Q: The target is a KTSC domain-containing protein from Bacteroides uniformis, and the binder is an antibody Fv, numbered sequentially along each chain.
Target sequence: MFNFVHLEYSPCCGTITIYGGDIMKMIAVDSSNVECIGYENGVIEVHFHNGYAYRYPNCTEDLFNKFLASPSKGQFVHNVLKGRGETRIR
Starting heavy and light chains: VH: QVQLQQSGSEMARPGASVKLPCKASGDIFTYPVIHWVKQRHGHGPEWIGNIVVASSYTNYAEKFKNKVTLTVDRSSRTVYMHLSRLTSEDSAVYYCTRYSERQGLFYWGQGTSLTVSS VL: DILMTQTPLSLPVSLGDQASISCRSSQNLDNLYDGNGLEWYLQRPGQSPKLLIYKISNRYSGVPDRFSGSGSGTDFTLKISRVEAEDLGIYYCFQASATSFTFGGGTKLEIK

This is the structural model for those sequences.
């Protein structure tokens, strides 16, 4: 079991994140900067390949679908998500 | 290896509709977005739009909003592009493909050659 | 929509020549994320486009070093230092934004 504990090597894809008592499913994406993304209760969570992770509040499910469809996840974060009062969580 | 499989040729008459398949050979949910590209003979490629496989959310280039509808059948791992009110301008090769910032457009389908003629 | 304008439309060369292809965007493509939306493709007859250069200047795996990309803002250039027969075909510049893709109109590299 220690081989799969999230110490330094757990994969992002398919990971369940607990947010405010709710389950957020993380979806792997095809991006050079972004590893996976998720949505729950108005919050988008983004995990980057460099190990950092952020939560962006005040996001709709429609906005999350636009993010999933975006050709450039890095540009979307920078141009659309940044500035919403985000919190770095890792 | 071909990761996205398309039909080779399709024929249609003006005014008809056609439905072009794009089938993933692996787990389509690993790459949640499928893009479509049109290329008329002697012309450059044009991006048509994309579909988010998990939610069926679609985006279209403005030129194609009233021509194209993208759908997905998750059980068969197939995305469909529906073309309506066909004209000779719709005669082209249609590609489905994936995109990443590290590889650009990759895993191109082999392309479907659509011919619209009387 | 971001328009991508290529020049020239046709570029006749002799083998061994240097070739230069220009691409201009209707909007500034600079961003804090290293311009990762500007790419170059080569298309041979009967094939889908193949990636040559991504993020303005990075050669894709297996692309010979005679290909180089450069530029910023609205102006981008692909150079081929010594044209070989396998380089003949149609070159496209391409942009990927947060919302869309756009191809240039193409430049045909052909023998004089």
């Amino acid at each position: 079991m220690f081989n799969f504990v999230h110490l330094e090597y757990s994969p992002c894809c398919g990971t369940i994140t607990i947010y405010g008592g709710d389950i957020m499913k993380m979806i792997a994406v095809d991006s050079s900067n972004v590893e996976c993304i998720g949505y729950e209760n108005g919050v988008i969570e983004v995990h980057f390949h460099n190990g950092y992770a952020y939560r962006y509040p005040n996001c709709t499910e429609d906005l999350f679908n636009k993010f999933l469809a975006s050709p450039s996840k890095g540009q979307f974060v920078h141009n659309v998500l940044k500035g919403r009062g985000e919190t770095r969580i890792r | 290896q071909v990761q996205l499989q398309q039909s080779g040729s399709e024929m249609a008459r003006p005014g008809a509709s056609v439905k072009l398949p794009c089938k993933a050979s692996g787990d389509i949910f690993t790459y949640p977005v499928i893009h479509w590209v049109k290329q008329r003979h002697g012309h450059g490629p044009e991006w048509i739009g994309n579909i988010v496989v998990a939610s069926s959310y679609t985006n279209y280039a403005e030129k194609f909003k009233n021509k194209v509808t993208l759908t997905v059948d998750r059980s068969s791992r197939t995305v469909y592009m529906h073309l309506s009110r066909l004209t000779s301008e719709d005669s082209a090769v249609y590609y489905c493909t994936r995109y990443s910032e590290r590889q650009g457009l990759f895993y191109w389908g082999q392309g479907t050659s659509l011919t619209v003629s009387s | 929509d971001i328009l991508m304008t290529q020049t020239p439309l046709s570029l006749p060369v002799s083998l061994g020549d240097q070739a230069s292809i220009s691409c201009r965007s209707s909007q500034n493509l600079d961003n804090l994320y290293d311009g990762n939306g500007l790419e170059w493709y080569l298309q041979r007859p009967g094939q889908s486009p193949k990636l040559l250069i991504y993020k303005i200047s990075n050669r894709y795996s297996g692309v010979p070093d005679r290909f180089s990309g450069s530029g910023s803002g609205t102006d981008f250039t692909l150079k081929i230092s010594r044209v070989e027969a396998e380089d003949l075909g149609i070159y496209y510049c391409f942009q990927a934004s947060a919302t869309s893709f756009t191809f240039g109109g193409g430049t045909k590299l052909e023998i004089k």
All structures and binding effects here are calculated; none has been measured. The first step makes one substitution in the parent sequence, heavy V33→Y in CDR-H1. What happens?

A: Predicted affinity is much lower, so the parent sequence stays as it is. Heavy V33 only grazes the target's L68 and A69, and with tyrosine there the model no longer settles on a reliable pose. Probably the larger side chain is hard to fit in a spot that held a small one.

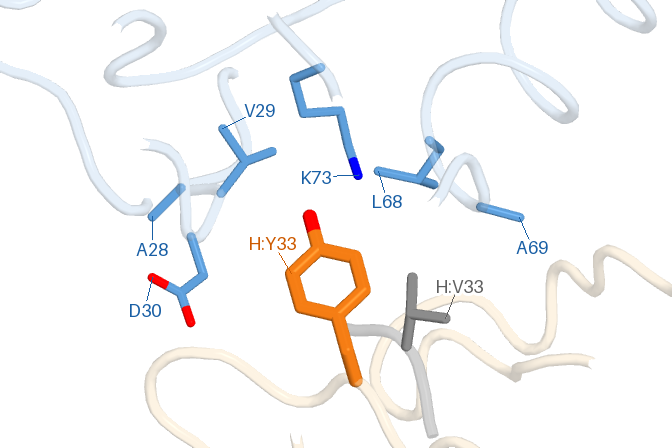
Heavy V33→Y near target residues L68, A69 and D30, with the old side chain in gray, the new one in orange and the target in blue. The close-ups each come from a single predicted structure, whose polar contacts are dashed; the description keeps to bonds found in a majority of the models.

Q: The next step is in CDR-H3: heavy Y99→N. How does the parent sequence take that?

A: Computed binding goes down, clearly though not drastically, and the substitution is dropped. Heavy Y99 lays its ring against the target's P71. The asparagine version has no dependable modelled placement. A likely reason is that a small polar side chain offers proline much less surface than an aromatic ring does.

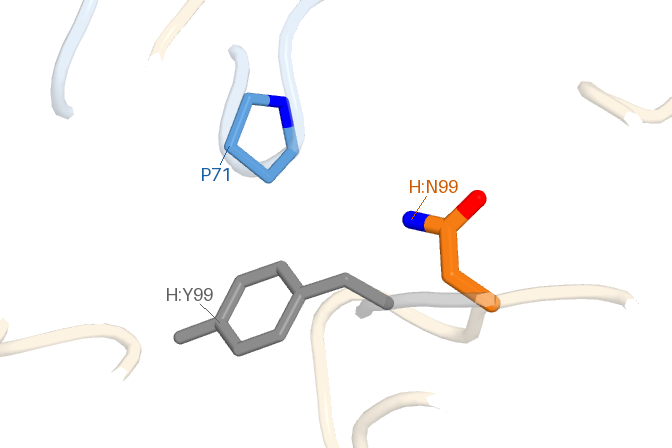
Heavy Y99→N beside target residue P71.

Q: Now four substitutions at once: heavy N50→K in CDR-H2, heavy E101→T and R102→Y in CDR-H3, and light T99→D in CDR-L3. Does the combination help?

A: No, the modelled interaction gets much weaker, and the parent sequence is kept. Heavy E101 is the busiest of the four, hydrogen-bonding to the target's S32, S72 and the backbone of K73. Heavy N50 hydrogen-bonds to the backbone of A69, while heavy R102 and light T99 make only slight contact. The new complex can't be placed with confidence. Losing the acid at heavy 101 may contribute, since threonine is shorter and uncharged, but the four changes can't be separated.

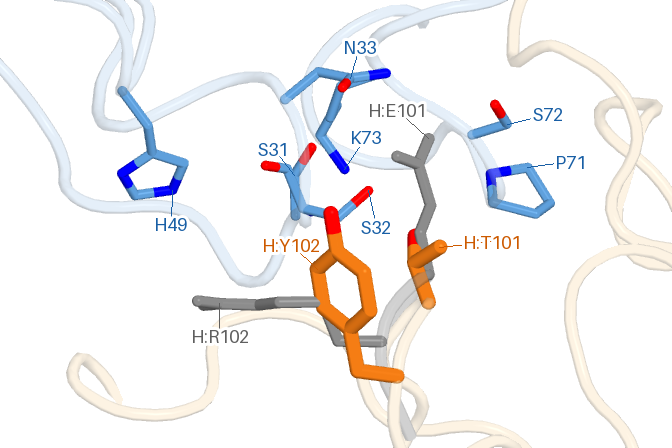
Heavy E101→T and R102→Y, laid onto the earlier pose, near target residues S32, S72 and K73.

Q: Another group of four: heavy Y57→E in CDR-H2, heavy E101→Y and R102→Y in CDR-H3, and light Y33→S in CDR-L1. What does this do?

A: Computed binding drops a long way, and nothing is carried forward. In the parent sequence, heavy Y57 packs on the target's N65 and K66, light Y33 packs on G74 and H78, and heavy E101 holds its hydrogen bonds around S32 and S72. The model finds no trustworthy arrangement for the replacements. Two aromatic contacts and an acid are removed together, which plausibly hurts, though no single substitution can be blamed.

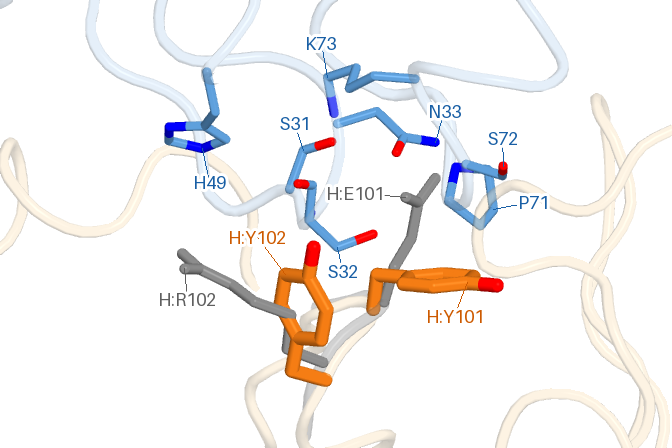
Heavy E101→Y and R102→Y, laid onto the earlier pose, near target residues S32, S72 and K73.

Q: Back to a single substitution, heavy V52→H in CDR-H2. Is histidine acceptable there?

A: Predicted affinity falls sharply, and valine stays. Heavy V52 packs on the target's L68 and A69, a small greasy contact. With histidine the modelled pose becomes unreliable. The likely problem is a bulkier, more polar ring set against two nonpolar residues.

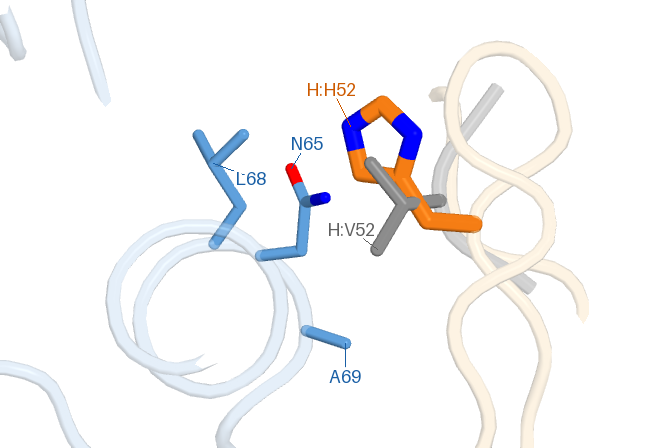
Heavy V52→H near target residues N65, L68 and A69.

Q: This step also touches that position: heavy V52→F and Y57→K in CDR-H2, with light N31→E and G37→N in CDR-L1. Does a hydrophobic ring at heavy 52 do better?

A: Not in this company: the modelled interaction is far weaker, and the parent sequence is unchanged. Heavy V52 and Y57 carry real contacts, to L68 and A69 and to N65 and K66 of the target. Light N31 and G37 merely brush Q75. Again no firm pose emerges. Lysine at heavy 57 would put a positive charge near the target's own K66, a plausible source of trouble, but phenylalanine's share stays unknown.

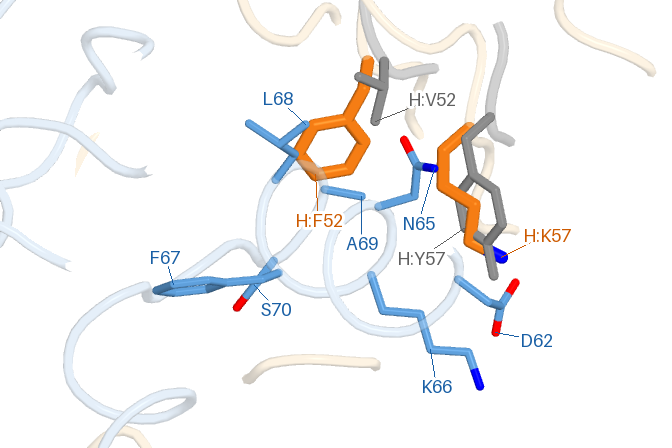
Heavy V52→F and Y57→K, laid onto the earlier pose, near target residues N65, K66, L68 and A69.

Q: Next, light L32→A in CDR-L1. Does trimming this side chain matter?

A: Hardly: computed binding is about level, and the parent sequence is retained. Light L32 has no steady contact with the target, and alanine adds only a faint touch on H78. With so little at stake on either side, a flat result is what one would expect.

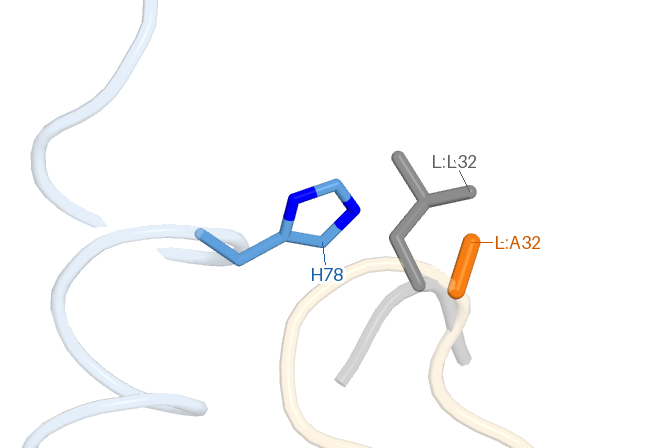
Light L32→A near target residue H78.

Q: Two positions along in the same loop, the step is light D34→Y. What does that bring?

A: A large gain: predicted affinity is much higher, and light Y34 joins the parent sequence. The aspartate has no steady target contact, whereas the tyrosine packs on the target's S70, P71 and F76. The pose shifts as well. Light Y33 gains packing on V80 but gives up G74, heavy N50 loses its hydrogen bond to the backbone of A69, and heavy Y57 lets go of K66. The likely benefit is an aromatic ring meeting proline and phenylalanine where a charged side chain did nothing.

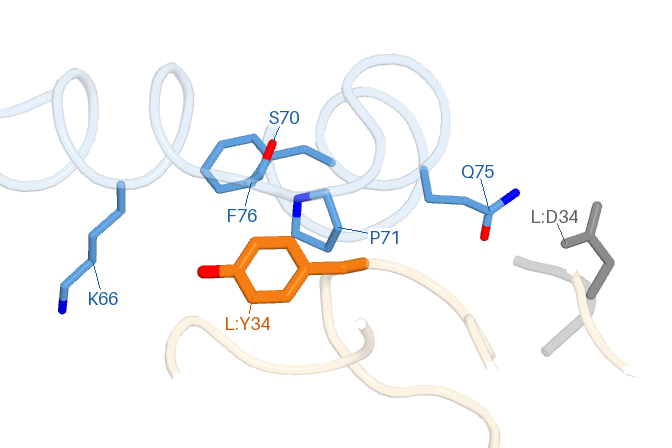
Light D34→Y near target residues S70, P71 and F76, with the old binder laid onto the new pose.

Q: With light Y34 in place, the next substitution is heavy Y31→K in CDR-H1. How does it fare?

A: The modelled interaction gets much weaker, so heavy Y31 remains. Tyrosine has no steady contact here, and the lysine only skims the target's D30. The pose moves: heavy E101 picks up hydrogen bonds to S31 and S32, while light Y33 loses V80. Opposite charges ought to suit each other, so the contacts don't really account for so large a drop.

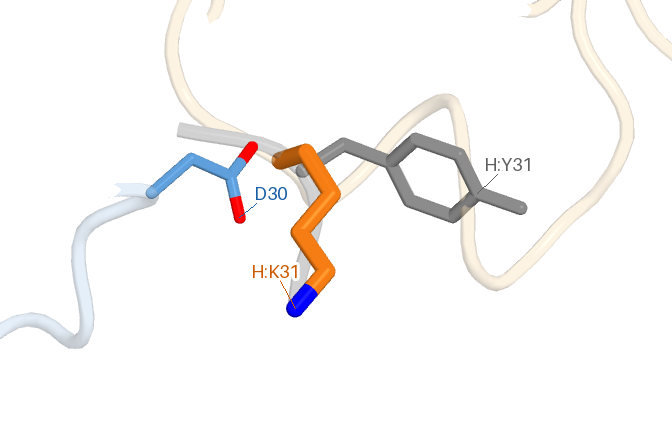
Heavy Y31→K near target residue D30.

Q: Four heavy-chain substitutions follow: F29→V in CDR-H1, S55→A in CDR-H2, and Y99→A and S100→F in CDR-H3. What is the result?

A: Computed binding goes down steeply, and all four are discarded. In the parent sequence, heavy S55 hydrogen-bonds to the target's N65, Y99 packs on P71, S100 packs on D30, and F29 lightly touches C13 and K25. The altered complex has no pose to rely on. Alanine can't replace serine's hydrogen bond or tyrosine's ring, which probably matters, but the step doesn't show which loss counts most.

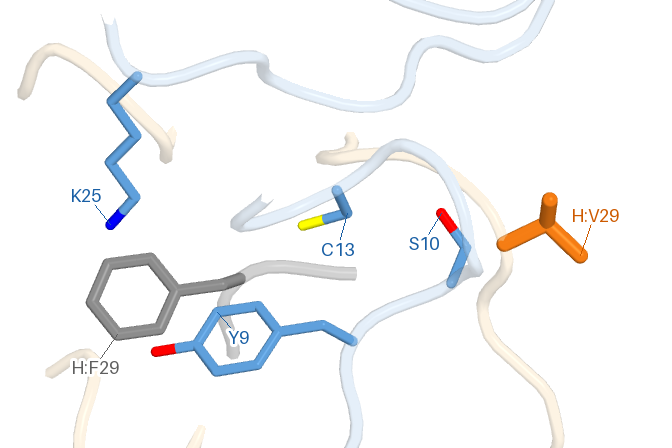
Heavy F29→V, laid onto the earlier pose, near target residues Y9, S10, C13 and K25.

Q: Heavy Y31→K returns, now with heavy P32→Y in CDR-H1, heavy E101→D in CDR-H3 and light Y34→N in CDR-L1. Does the company change anything?

A: It does: predicted affinity is higher, a plain gain, and all four substitutions enter the parent sequence. Heavy K31 now packs on the target's A28, V29 and D30 and forms a salt bridge with D30. Heavy D101 hydrogen-bonds to S32, including its backbone, and packs on S72. There are costs: heavy Y32 lacks the contacts P32 had with V29 and D30, and light N34 keeps only P71. As the pose shifts, heavy A54 reaches I27 and heavy Y57 regains K66. The new charge pairing probably helps, but the gain belongs to the group.

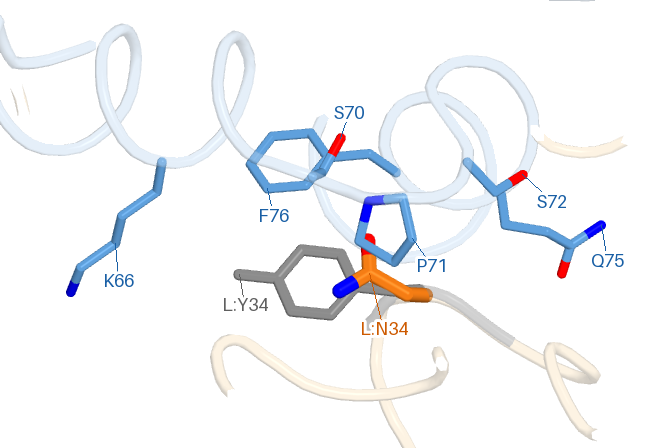
Light Y34→N near target residues S70, P71 and F76.

Q: On this new parent sequence come heavy I28→T and K31→R in CDR-H1, heavy Y99→E in CDR-H3 and light Y33→I in CDR-L1. Do they build on it?

A: They don't; the modelled interaction weakens severely, and the parent sequence holds. Heavy T28 loses C13, R31 keeps its packing but not the salt bridge with D30, and E99 still packs on P71. Light I33 gives up V80 and its backbone hydrogen bond to N79, though it gains K66. Heavy S55, A54 and Y57 also lose contacts, with N65, I27 and K66. Replacing an aromatic ring with a charged group beside proline is one likely weakness among several.

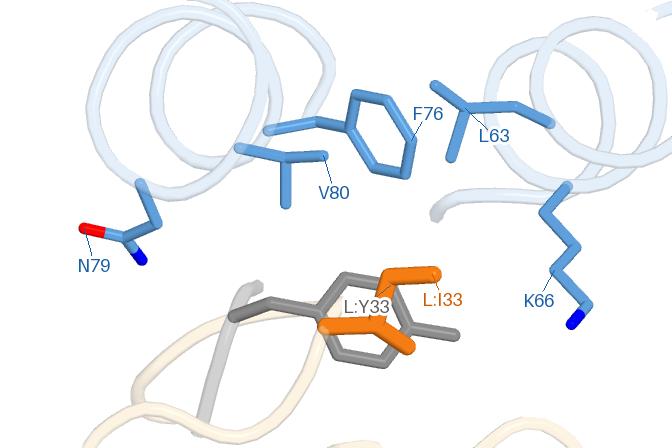
Light Y33→I near target residues K66, F76, N79 and V80.

Q: A single substitution now, heavy S100→Y in CDR-H3. Does more side chain mean more binding?

A: Not noticeably: predicted affinity is essentially unchanged, and serine stays. Heavy S100 packs on the target's D30, and tyrosine extends that packing to S31 and S32. The added contact is mostly with small polar residues, which may be why it earns so little.

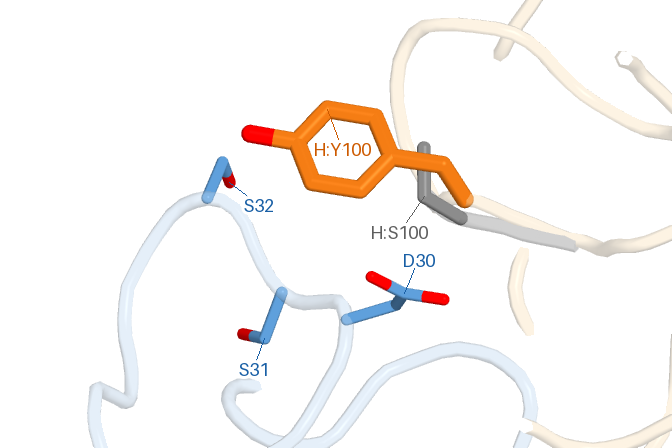
Heavy S100→Y near target residues D30, S31 and S32.

Q: The next group is heavy V33→E in CDR-H1, heavy Y99→E in CDR-H3, light L32→K in CDR-L1 and light F101→L in CDR-L3. What becomes of it?

A: Computed binding collapses, and the parent sequence goes on unaltered. Heavy Y99 and light F101 both pack on the target's P71, while heavy V33 and light L32 only graze L68 and N79. No believable pose comes out of the model. Taking both rings off P71 together is a plausible cause, yet the buried charge at heavy 33 can't be excluded.

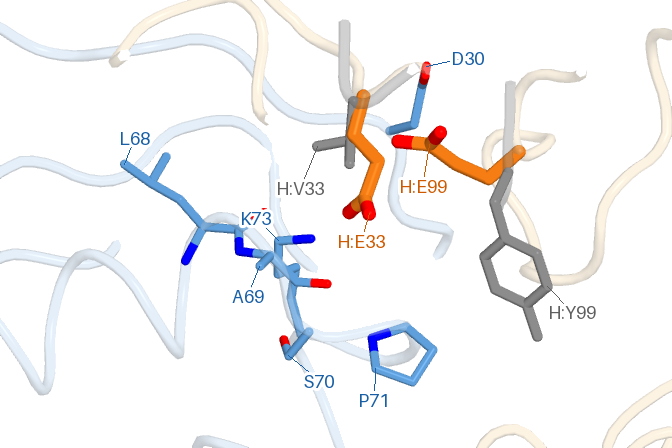
Heavy V33→E and Y99→E, laid onto the earlier pose, near target residues D30, L68, A69 and P71.

Q: Heavy 52 comes up again, this time alone and with a side chain close to valine's size: V52→T. Is size enough?

A: It isn't: the modelled interaction is weaker, a plain loss, and valine remains. Threonine still packs on the target's L68 but no longer on A69, and heavy S55 drops its hydrogen bond to N65. Since the two side chains are so alike in size, threonine's added polarity is the likely drawback.

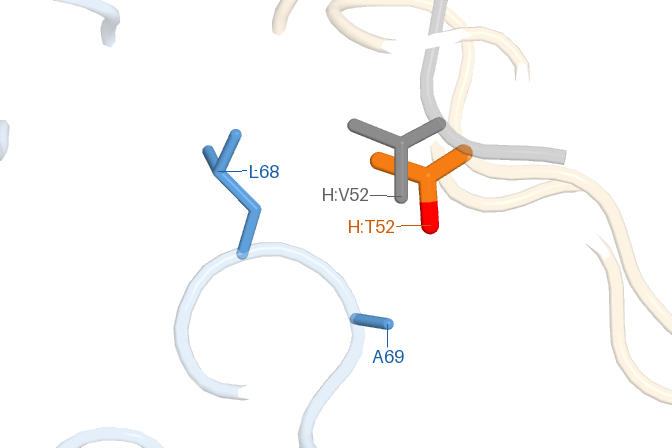
Heavy V52→T near target residues L68 and A69.

Q: What about heavy I28→V in CDR-H1, a slightly shorter hydrophobic side chain?

A: There is no real difference in predicted affinity, and isoleucine is kept. Heavy I28 packs on the target's C13, and valine, being shorter, has no steady contact. That contact therefore seems to contribute little.

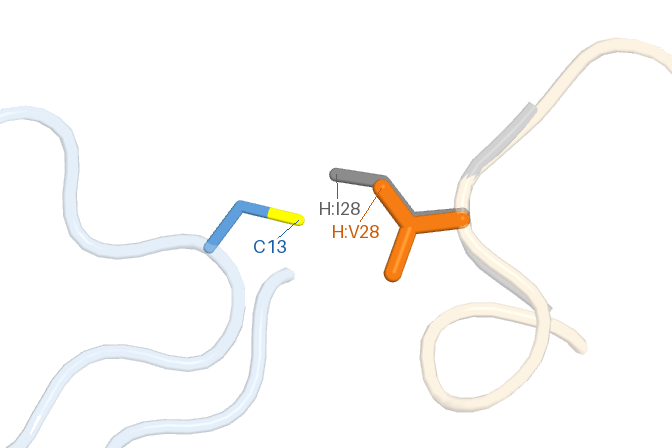
Heavy I28→V near target residue C13.

Q: Four more heavy-chain substitutions: Y57→Q in CDR-H2, with R98→N, S100→Y and F106→H in CDR-H3. Where does that leave binding?

A: Much weaker by computation, and none is adopted. Heavy Q57 keeps N65, now hydrogen-bonding to its backbone, but loses K66 and A69. N98 can't form the salt bridge R98 has with the target's D30, and the one from heavy K31 disappears too. Heavy D101 gains S31, while A54 and S55 lose I27 and N65. Less positive charge facing D30 probably hurts. S100→Y was neutral alone, but the other three aren't isolated.

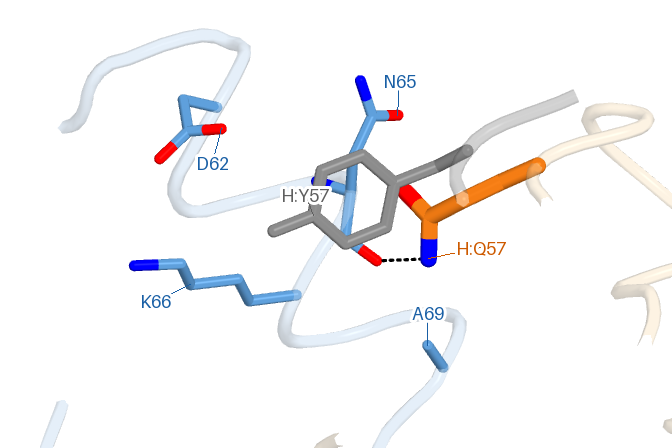
Heavy Y57→Q near target residues D62, N65, K66 and A69.

Q: And heavy K31→Y in CDR-H1, heavy Y99→M in CDR-H3, and light Y33→F and N34→D in CDR-L1?

A: Predicted affinity is far lower, and the parent sequence stands. Heavy Y31 keeps the packing on A28, V29 and D30 but has no charge to pair with D30. Heavy M99 still packs on P71. Light F33 still packs on F76 and V80 but lacks the backbone hydrogen bond to N79, and light D34 swaps P71 for S70 and F76. Heavy A54, S55 and Y57 lose contacts as well. The missing salt bridge is a reasonable suspect, not a proven one.

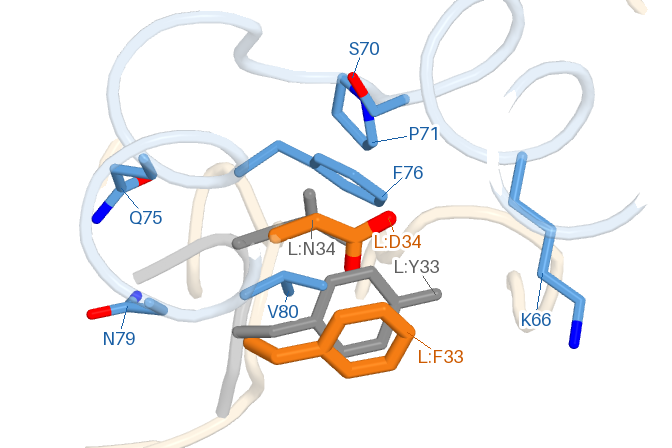
Light Y33→F and N34→D near target residues P71, F76, N79 and V80.

Q: Which sequence is best at the end, and how does it differ from the start?

A: It is the parent sequence left by the step that joined heavy Y31→K, P32→Y and E101→D with light Y34→N. Light 34 thus goes from aspartate through tyrosine to asparagine. Its modelled interaction is far stronger than the starting one, and its interface is predicted with confidence.
Final heavy and light chains: VH: QVQLQQSGSEMARPGASVKLPCKASGDIFTKYVIHWVKQRHGHGPEWIGNIVVASSYTNYAEKFKNKVTLTVDRSSRTVYMHLSRLTSEDSAVYYCTRYSDRQGLFYWGQGTSLTVSS VL: DILMTQTPLSLPVSLGDQASISCRSSQNLDNLYNGNGLEWYLQRPGQSPKLLIYKISNRYSGVPDRFSGSGSGTDFTLKISRVEAEDLGIYYCFQASATSFTFGGGTKLEIK

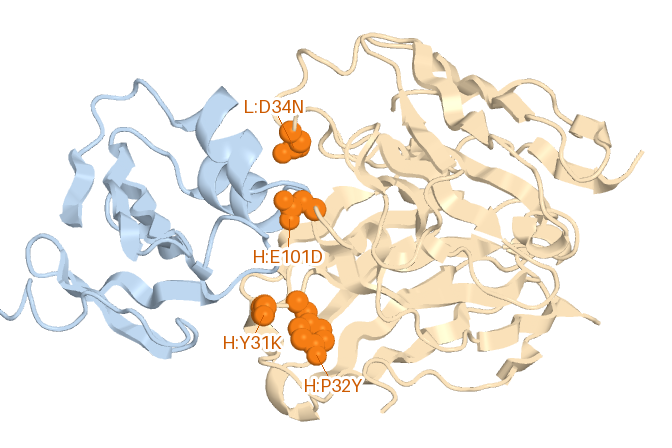
The whole final complex, with the target in pale blue, the binder in pale orange and the side chains that differ from the start as orange spheres.

Q: What, then, does this target want from a binder?

A: The predictions favor a small, purely hydrophobic side chain at heavy 52, against the target's L68 and A69; histidine and threonine each lose there on their own. They favor an aromatic ring at heavy 99 against P71, where asparagine alone is worse. Light F101 shares that proline, and light Y33 covers F76 and V80, but their replacements were tried only in groups, as were those of heavy Y57 over N65 and K66.

Around D30, positive charge looks useful from heavy K31 and R98, with a caution: lysine at 31 fails alone in one background and succeeds with partners in another. Heavy D27 also sits close to D30 with like charge, a possible weak point that remains untested. An acid at heavy 101 suits S32 and S72, and heavy S55 can hydrogen-bond to N65, though neither role is isolated.

Light 34 depends on its surroundings: tyrosine far outdoes aspartate in the starting background, yet asparagine sits in the final sequence. Heavy 28, heavy 100 and light 32 tolerate the single changes tried, so they offer little leverage. The predictions advise against tyrosine at heavy 33, polar side chains at heavy 52, and giving up the ring at heavy 99 for a small polar group.